Q: What is the target, and where does the binder sit?

A: It is a lipocalin family protein from a Flavobacteriaceae bacterium. A helical minibinder lies against a largely hydrophobic site built mostly from strands. All structures and binding effects here come from computation rather than measurement.

Q: The target's sequence is: MRKFSYLLVVLFSFFMLSCSRDEDNKTNVPAQPQQLDNVVGNWALVEMRMKGNITVGGGSPTPIDMQVPLTSCEKKTITTFLPDGTGSTEVWAAASGTCDKLKEGNITYTFDKNTRVLIMTLGSETSRSIVRKLTNTEMETEENVVSQEVGGVTFTGTVYSKVKKF

The starting binder is: QRSRNPNFFSAMFLEFIAAFMKKLQEALEKLRKANGGNDDGDSIDILRFALYKAMEKLEDDGDPVPELADVVIKIVARQ

Backbone model:
Amino acid sequence: MRKFSYLLVVLFSFFMLSCSRDEDNKTNVPAQPQQLDNVVGNWALVEMRMKGNITVGGGSPTPIDMQVPLTSCEKKTITTFLPDGTGSTEVWAAASGTCDKLKEGNITYTFDKNTRVLIMTLGSETSRSIVRKLTNTEMETEENVVSQEVGGVTFTGTVYSKVKKF
Amino acid sequence: QRSRNPNFFSAMFLEFIAAFMKKLQEALEKLRKANGGNDDGDSIDILRFALYKAMEKLEDDGDPVPELADVVIKIVARQ
């Protein structure tokens, strides 16, 4: 309930203070990036990158910055956003040696077209990401993750995802 | 509340890492037992062999995933 993102917003605001210096250098020839005002659609995962630190058990953090290998199994992962703020997701992976659905269910979501913040809820889990690119065919998102733990493995850093509309 | 919003997709990769580390630990234990319980086997050959066996089990019928192996090697080296 409390909005503890104020510190993160303040930090990002400092980065934005300097962007106005080069306004006059823009030309009309380069196409402006298309940025849609809604995420409605069916989206398939095509790329994922993780940059941050991995910790196993109580060991020392190990920096990573890598494209996550995605087989045809992980690429079955889809997320659907409906106009009414609901949708669904299925997350697939082959980590167990067979292609299994790790996670699925109905989601609710909000997308703020001005801040580009996408909030998704699946059961009791809520994710908060920033939509950096949103066209008729592609969406790229960025999410800061703090201490996500699976199987004794903990990640803290940024997850970058690219999905394609189908 | 200490848990931050989890990324739904990154769970697939963290499960890969966790499964890989478990297989590596199992392979190292088998090698230690085969070597008469000698736990002075910290050679790169033992680690390389355990890594290949763990990758082989995760990738059932494919080539090893070099990027994943590199991450695991870095994690082990920082222990």

What happens when binder Asp60 changes to Leu?

A: This loop residue starts without a steady target contact. The modelled interface improves, and the mutant becomes the working design. Leu60 only grazes target Thr71, while neighbouring binder Asp61 now packs there too. Removing a charge may help the loop settle.

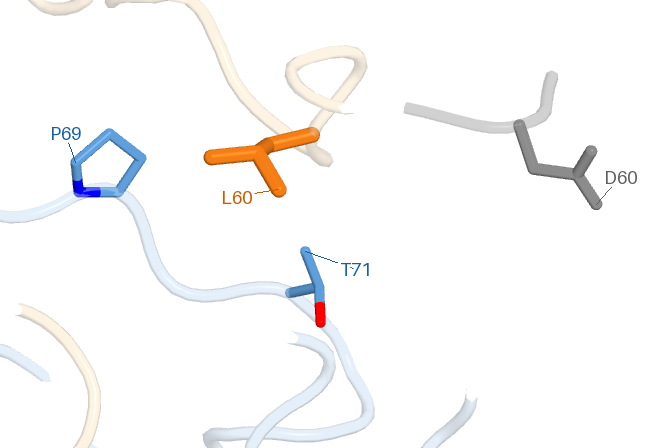
Asp60 to Leu near target Pro69 and Thr71, with the old side chain gray, the new one orange and target residues blue. The close-ups each come from a single predicted structure, whose polar contacts are dashed; a bond that most other predictions lack is treated as absent in the text.

Q: What about Phe16 to Arg with Met21 to Val?

A: Both lie in the first helix, brushing target Ala95 and Val56 respectively. The modelled interface improves greatly, and both substitutions are kept. Arg16 forms a salt bridge with target Glu74 and hydrogen-bonds to the backbone of target Pro69; Val21 packs against target Val56. The charge pairing plausibly helps, though neither substitution is tested alone.

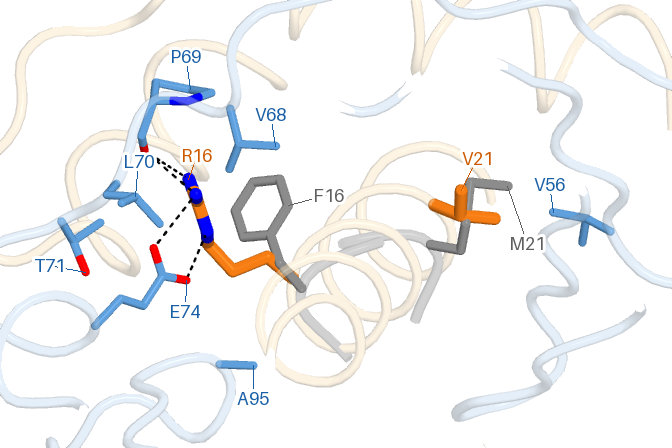
Phe16 to Arg and Met21 to Val, with target Val56, Pro69 and Glu74.

Q: And Arg78 to Lys?

A: Arg78, in the third helix, lies along target Ser60, Pro61 and Thr62. The modelled interface is essentially unchanged, so Arg stays. Lys keeps the positive charge, the packing on target Ser60 and a hydrogen bond to the target Pro61 backbone, which apparently suffices.

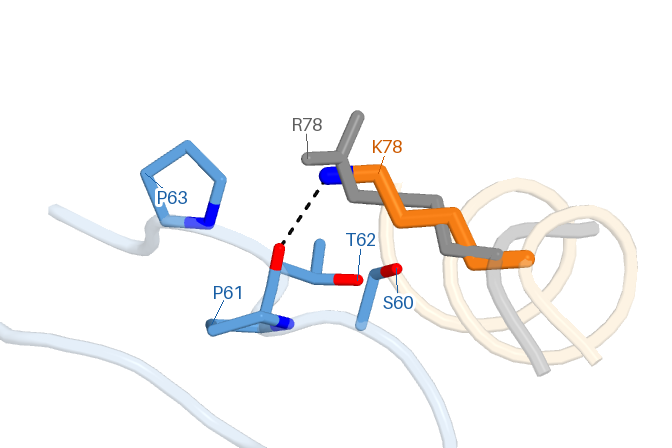
Arg78 to Lys beside target Ser60, Pro61 and Thr62.

Q: How do Asn7 to His and Glu59 to Lys fare together?

A: Loop residue Asn7 hydrogen-bonds to target Glu143, and Glu59 skims target Thr71. The modelled interface deteriorates, and both are dropped. His7 trades that bond for one to target Ser161, while Lys59 loses contact. Either change could be responsible.

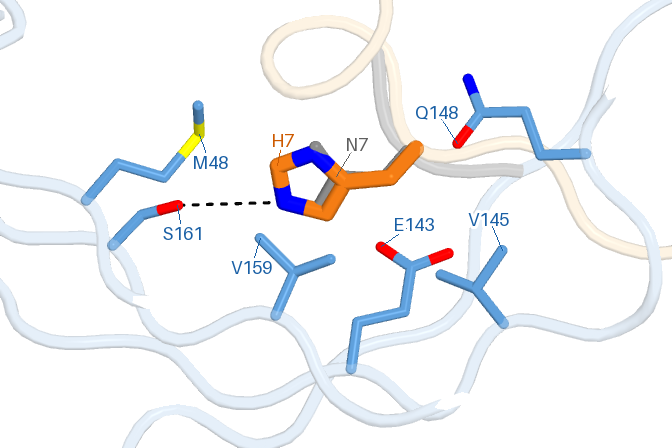
Asn7 to His among target Glu143, Gln148 and Ser161.

Q: What does Val65 to Ile do?

A: Val65, in the third helix, rests on target Pro69. The modelled interface holds level, and Val is retained. Ile loses the contact, but binder Pro64 picks it up, perhaps compensating.

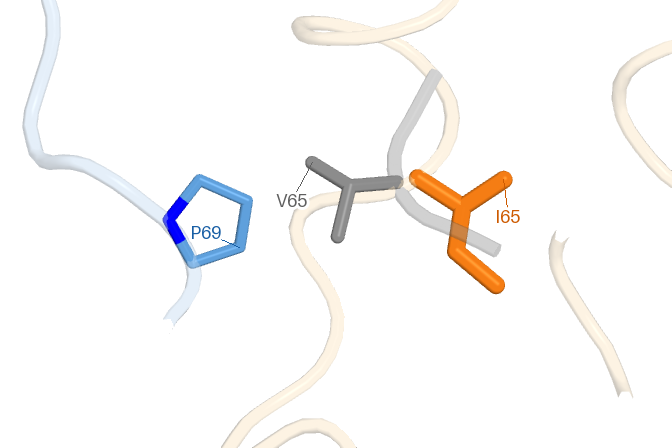
Val65 to Ile near target Pro69.

Q: What about Met12 to Ser with Arg16 to Asp?

A: Met12, in the first helix, packs against target Leu45, Met48, Glu74, Thr77 and Val91; Arg16 pairs with target Glu74. The modelled interface deteriorates sharply, so neither is kept. The binder shifts, and both positions lose steady contact. Ser is probably too small to replace Met, and Asp may be repelled by target Glu74.

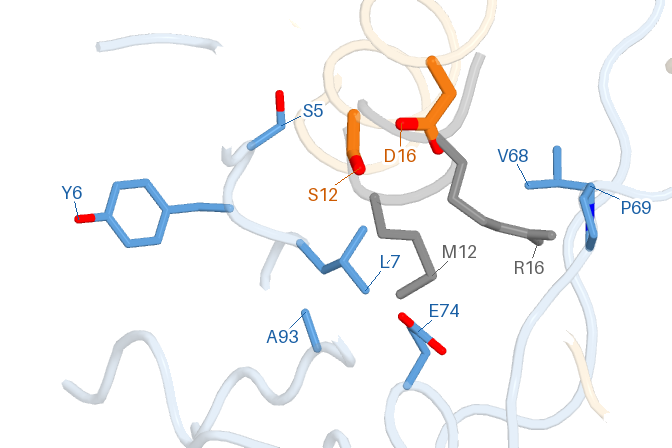
Met12 to Ser and Arg16 to Asp, with target Pro69, Glu74 and Ala93.

Q: And Met12 to Leu, Arg16 to Lys and Ala18 to Pro?

A: Met12 and Arg16 start with those same contacts, and Ala18 touches target Gly151. Again the modelled interface deteriorates severely, and the mutant is discarded. No reliable bound arrangement emerges. Proline may disrupt the first helix, but the other substitutions cannot be cleared.

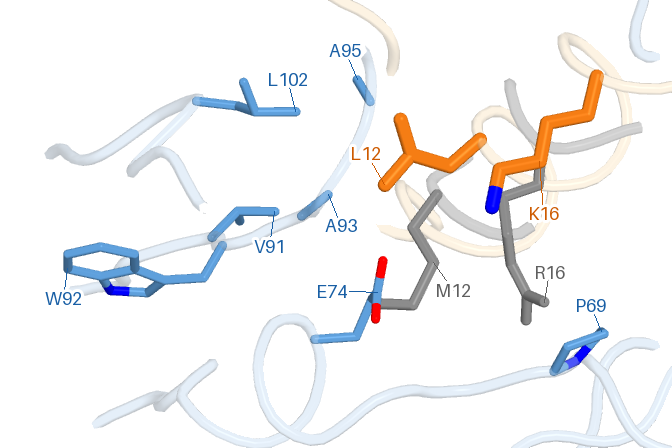
Met12 to Leu and Arg16 to Lys, with target Glu74, Val91 and Ala93.

Q: What comes of Ser10 to Phe with Gln79 to Asn?

A: Ser10, in the first helix, touches target Met50 and Val159 and hydrogen-bonds to target Gln148. Terminal Gln79 packs on target Val56. There is little change in the modelled interface, and neither is adopted. Phe10 adds packing on target Met48 and Phe155 but gives up the hydrogen bond, while Asn79 makes only glancing contact. Gains and losses may cancel.

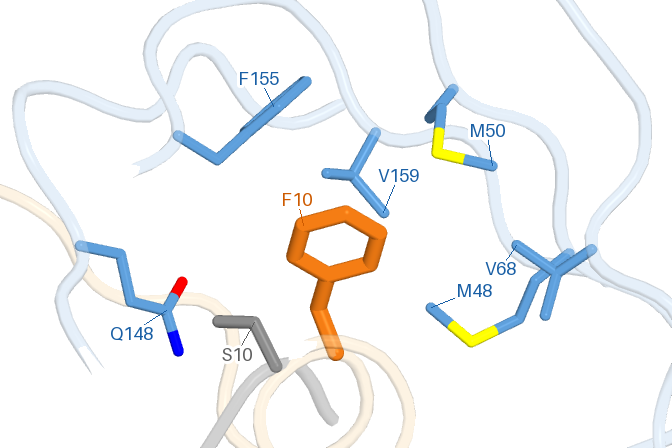
Ser10 to Phe among target Met48, Met50, Phe155 and Val159.

Q: How about Pro6 to Ala with Glu67 to Ser?

A: Loop residue Pro6 packs on target Gln148; Glu67, in the third helix, grazes target Met66. The modelled interface deteriorates, and both revert. Ala6 actually gains a backbone hydrogen bond with target Thr126, and Ser67 still grazes target Met66, so contacts do not explain the result.

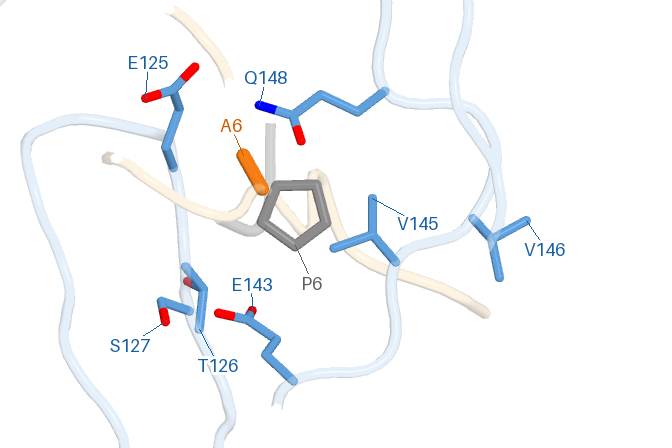
Pro6 to Ala near target Glu125, Thr126 and Gln148.

Q: What about Ser10 to Leu, Leu58 to Glu and Pro64 to Glu?

A: Ser10 has the contacts just described. Leu58, in the second helix, skims target Ala94 and Ala95, while Pro64, in the third, has no steady partner. The modelled interface improves, making this the working design. Leu10 packs against target Met50, Gln148, Phe155 and Val159, Glu64 meets target Gln67 and Pro69, and Glu58 stays peripheral. Binder Ser3 and Arg4 also gain hydrogen bonds to the target backbone. Leu may suit this hydrophobic patch, but the Phe10 mutant shows that added packing guarantees nothing, and no substitution can be credited alone.

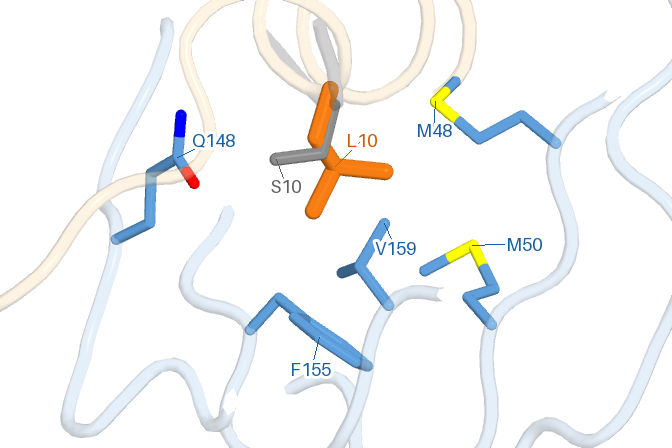
Ser10 to Leu among target Met50, Gln148, Phe155 and Val159.

Q: And Val65 to Gln?

A: Val65 now has no steady target contact. With Gln the modelled interface deteriorates, so Val stays. Gln finds no partner either, and binder Glu64 loses its packing on target Gln67. The effect is probably indirect.

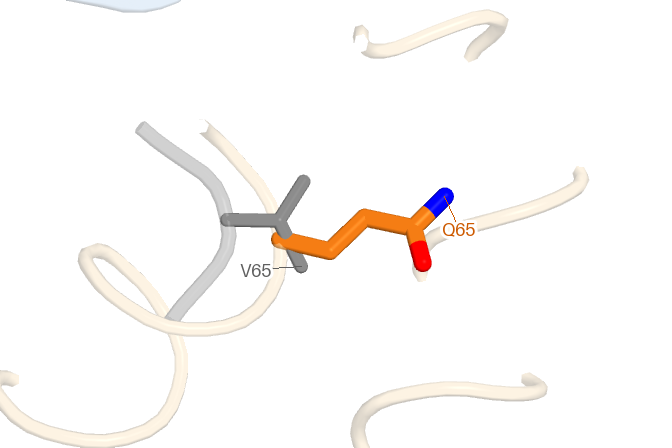
Val65 to Gln, with no target residue close enough to be drawn.

Q: What do Ala11 to Ser, Glu67 to Ala and Arg78 to Lys do?

A: Ala11, in the first helix, brushes target Lys103 and Gln148, among others. Glu67 packs on target Met66, and Arg78 on target Ser60 and Thr62. The modelled interface stays much the same, and none is kept. Ser11 hydrogen-bonds to target Lys103 and Gln148, Ala67 still touches target Met66, and Lys78 hydrogen-bonds to target Thr62. The new bonds may merely replace bonds to water.

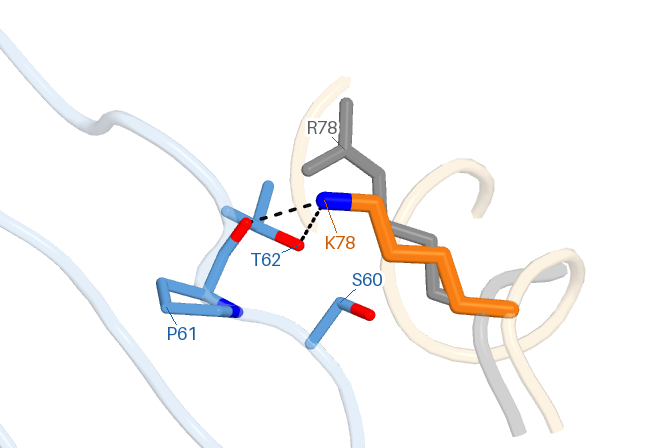
Arg78 to Lys beside target Ser60, Pro61 and Thr62.

Q: How does Ser3 to His with Met12 to Val turn out?

A: Ser3, in the opening loop, packs on target Gln148 and hydrogen-bonds to the target Glu149 backbone. Met12 now touches target Glu74, Thr77, Val91 and Ala93. The modelled interface deteriorates heavily, and both are rejected. His3 loses contact, binder Arg4 loses its backbone bonds to target Val146 and Ser147, and Val12 reaches only target Ala93. Both the loosened loop and the shorter side chain may contribute.

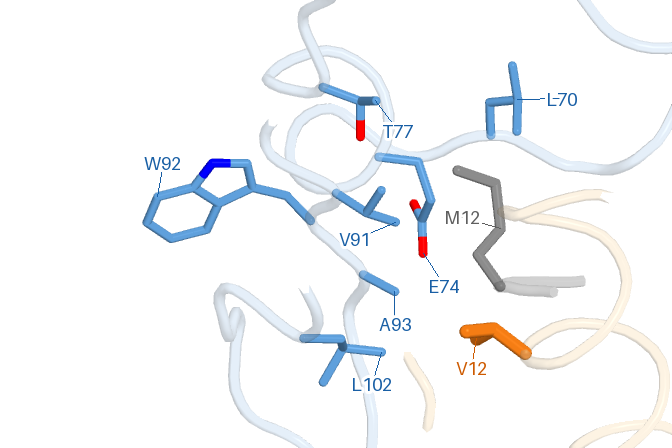
Met12 to Val near target Thr77, Val91 and Ala93.

Q: And Ser3 to Asp alone?

A: Ser3 again starts against target Gln148 and Glu149. The modelled interface deteriorates, so Ser remains. Asp preserves those contacts but brings a negative charge close to target Glu125, making repulsion a likely cause.

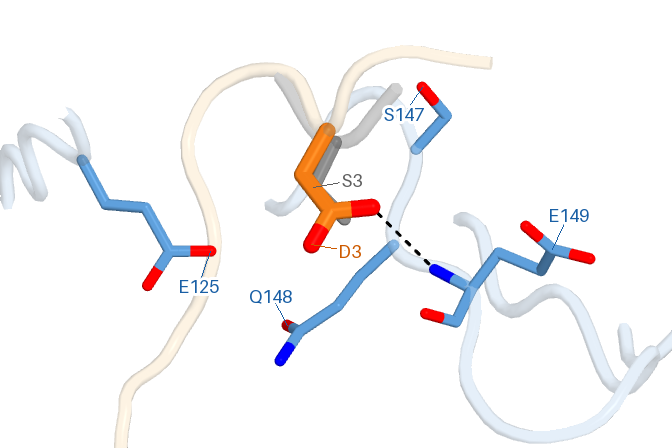
Ser3 to Asp near target Glu125, Gln148 and Glu149.

Q: What about Phe9 to Asn with Arg16 to Thr?

A: Phe9, in the first helix, packs against target Leu45, Met48, Thr77 and Val163, and Arg16 pairs with target Glu74. This mutant's modelled interface deteriorates, and it is set aside. Asn9 keeps only target Leu45 and Met48, and Thr16 has no steady contact. Lost hydrophobic packing and the missing salt bridge could both matter.

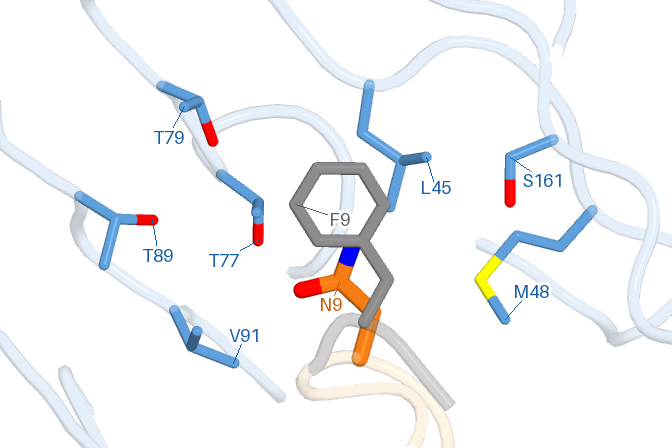
Phe9 to Asn among target Leu45, Met48 and Thr77.

Q: What happens with Leu68 to His?

A: Leu68, in the third helix, packs on target Met66. The modelled interface deteriorates steeply, and Leu is kept. His touches target Met66 and Pro69, but binder Phe13 loses its contact with the latter. A polar ring probably fits poorly among these hydrophobic groups.

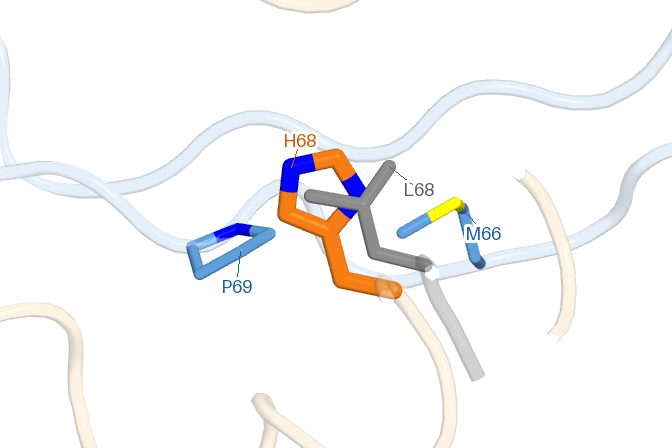
Leu68 to His beside target Met66 and Pro69.

Q: And Ser3 to Asp with Arg4 to Pro?

A: Ser3 contacts target Gln148 and Glu149, while Arg4 pairs its backbone with target Val146 and Ser147. A large deterioration in the modelled interface rules this mutant out. Asp3 loses contact, and Pro4 only skims target Thr126 and Ser147. Proline has no backbone NH to donate, which probably breaks the pairing and adds to the cost of Asp3.

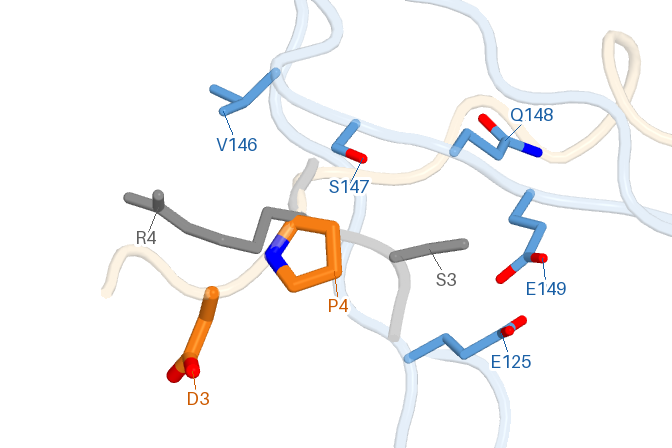
Ser3 to Asp and Arg4 to Pro, with target Glu125, Val146 and Ser147.

Q: Which design comes out best?

A: The working design carrying Leu10, Arg16, Val21, Glu58, Leu60 and Glu64, whose modelled interface is greatly improved over the start.

Its sequence is: QRSRNPNFFLAMFLERIAAFVKKLQEALEKLRKANGGNDDGDSIDILRFALYKAMEKEELDGDEVPELADVVIKIVARQ

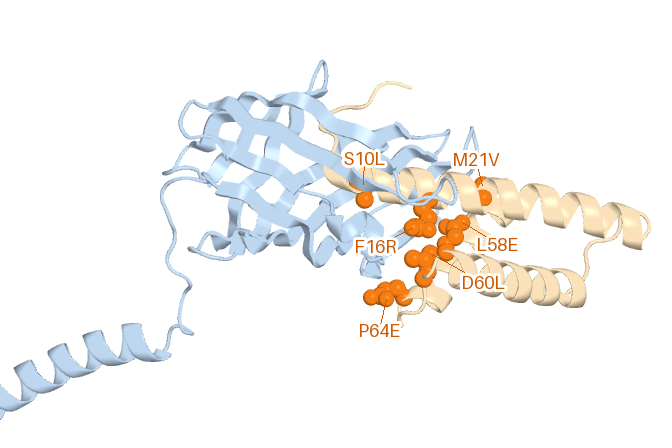
The final complex, with the target pale blue, the binder pale orange and side chains that differ from the start as orange spheres.

Q: What does this target want from a binder?

A: The predictions favor a hydrophobic first helix, with Phe9, Leu10 and Met12 against the target's strands and Arg16 facing target Glu74, though these preferences come from combined substitutions. Binder Phe8, Phe13, Leu14, Val71 and Ile75 also pack at the interface but are untested. Leu is favored at binder positions 60 and 68, while 78 accepts Arg or Lys. The opening loop appears to need Ser3, a backbone free to pair at position 4, and possibly Asn7 against target Glu143. The predictions argue against Asp3, Gln65 and His68 and, less certainly, against proline at 4 or 18, shorter side chains at 9 or 12, and losing Arg16.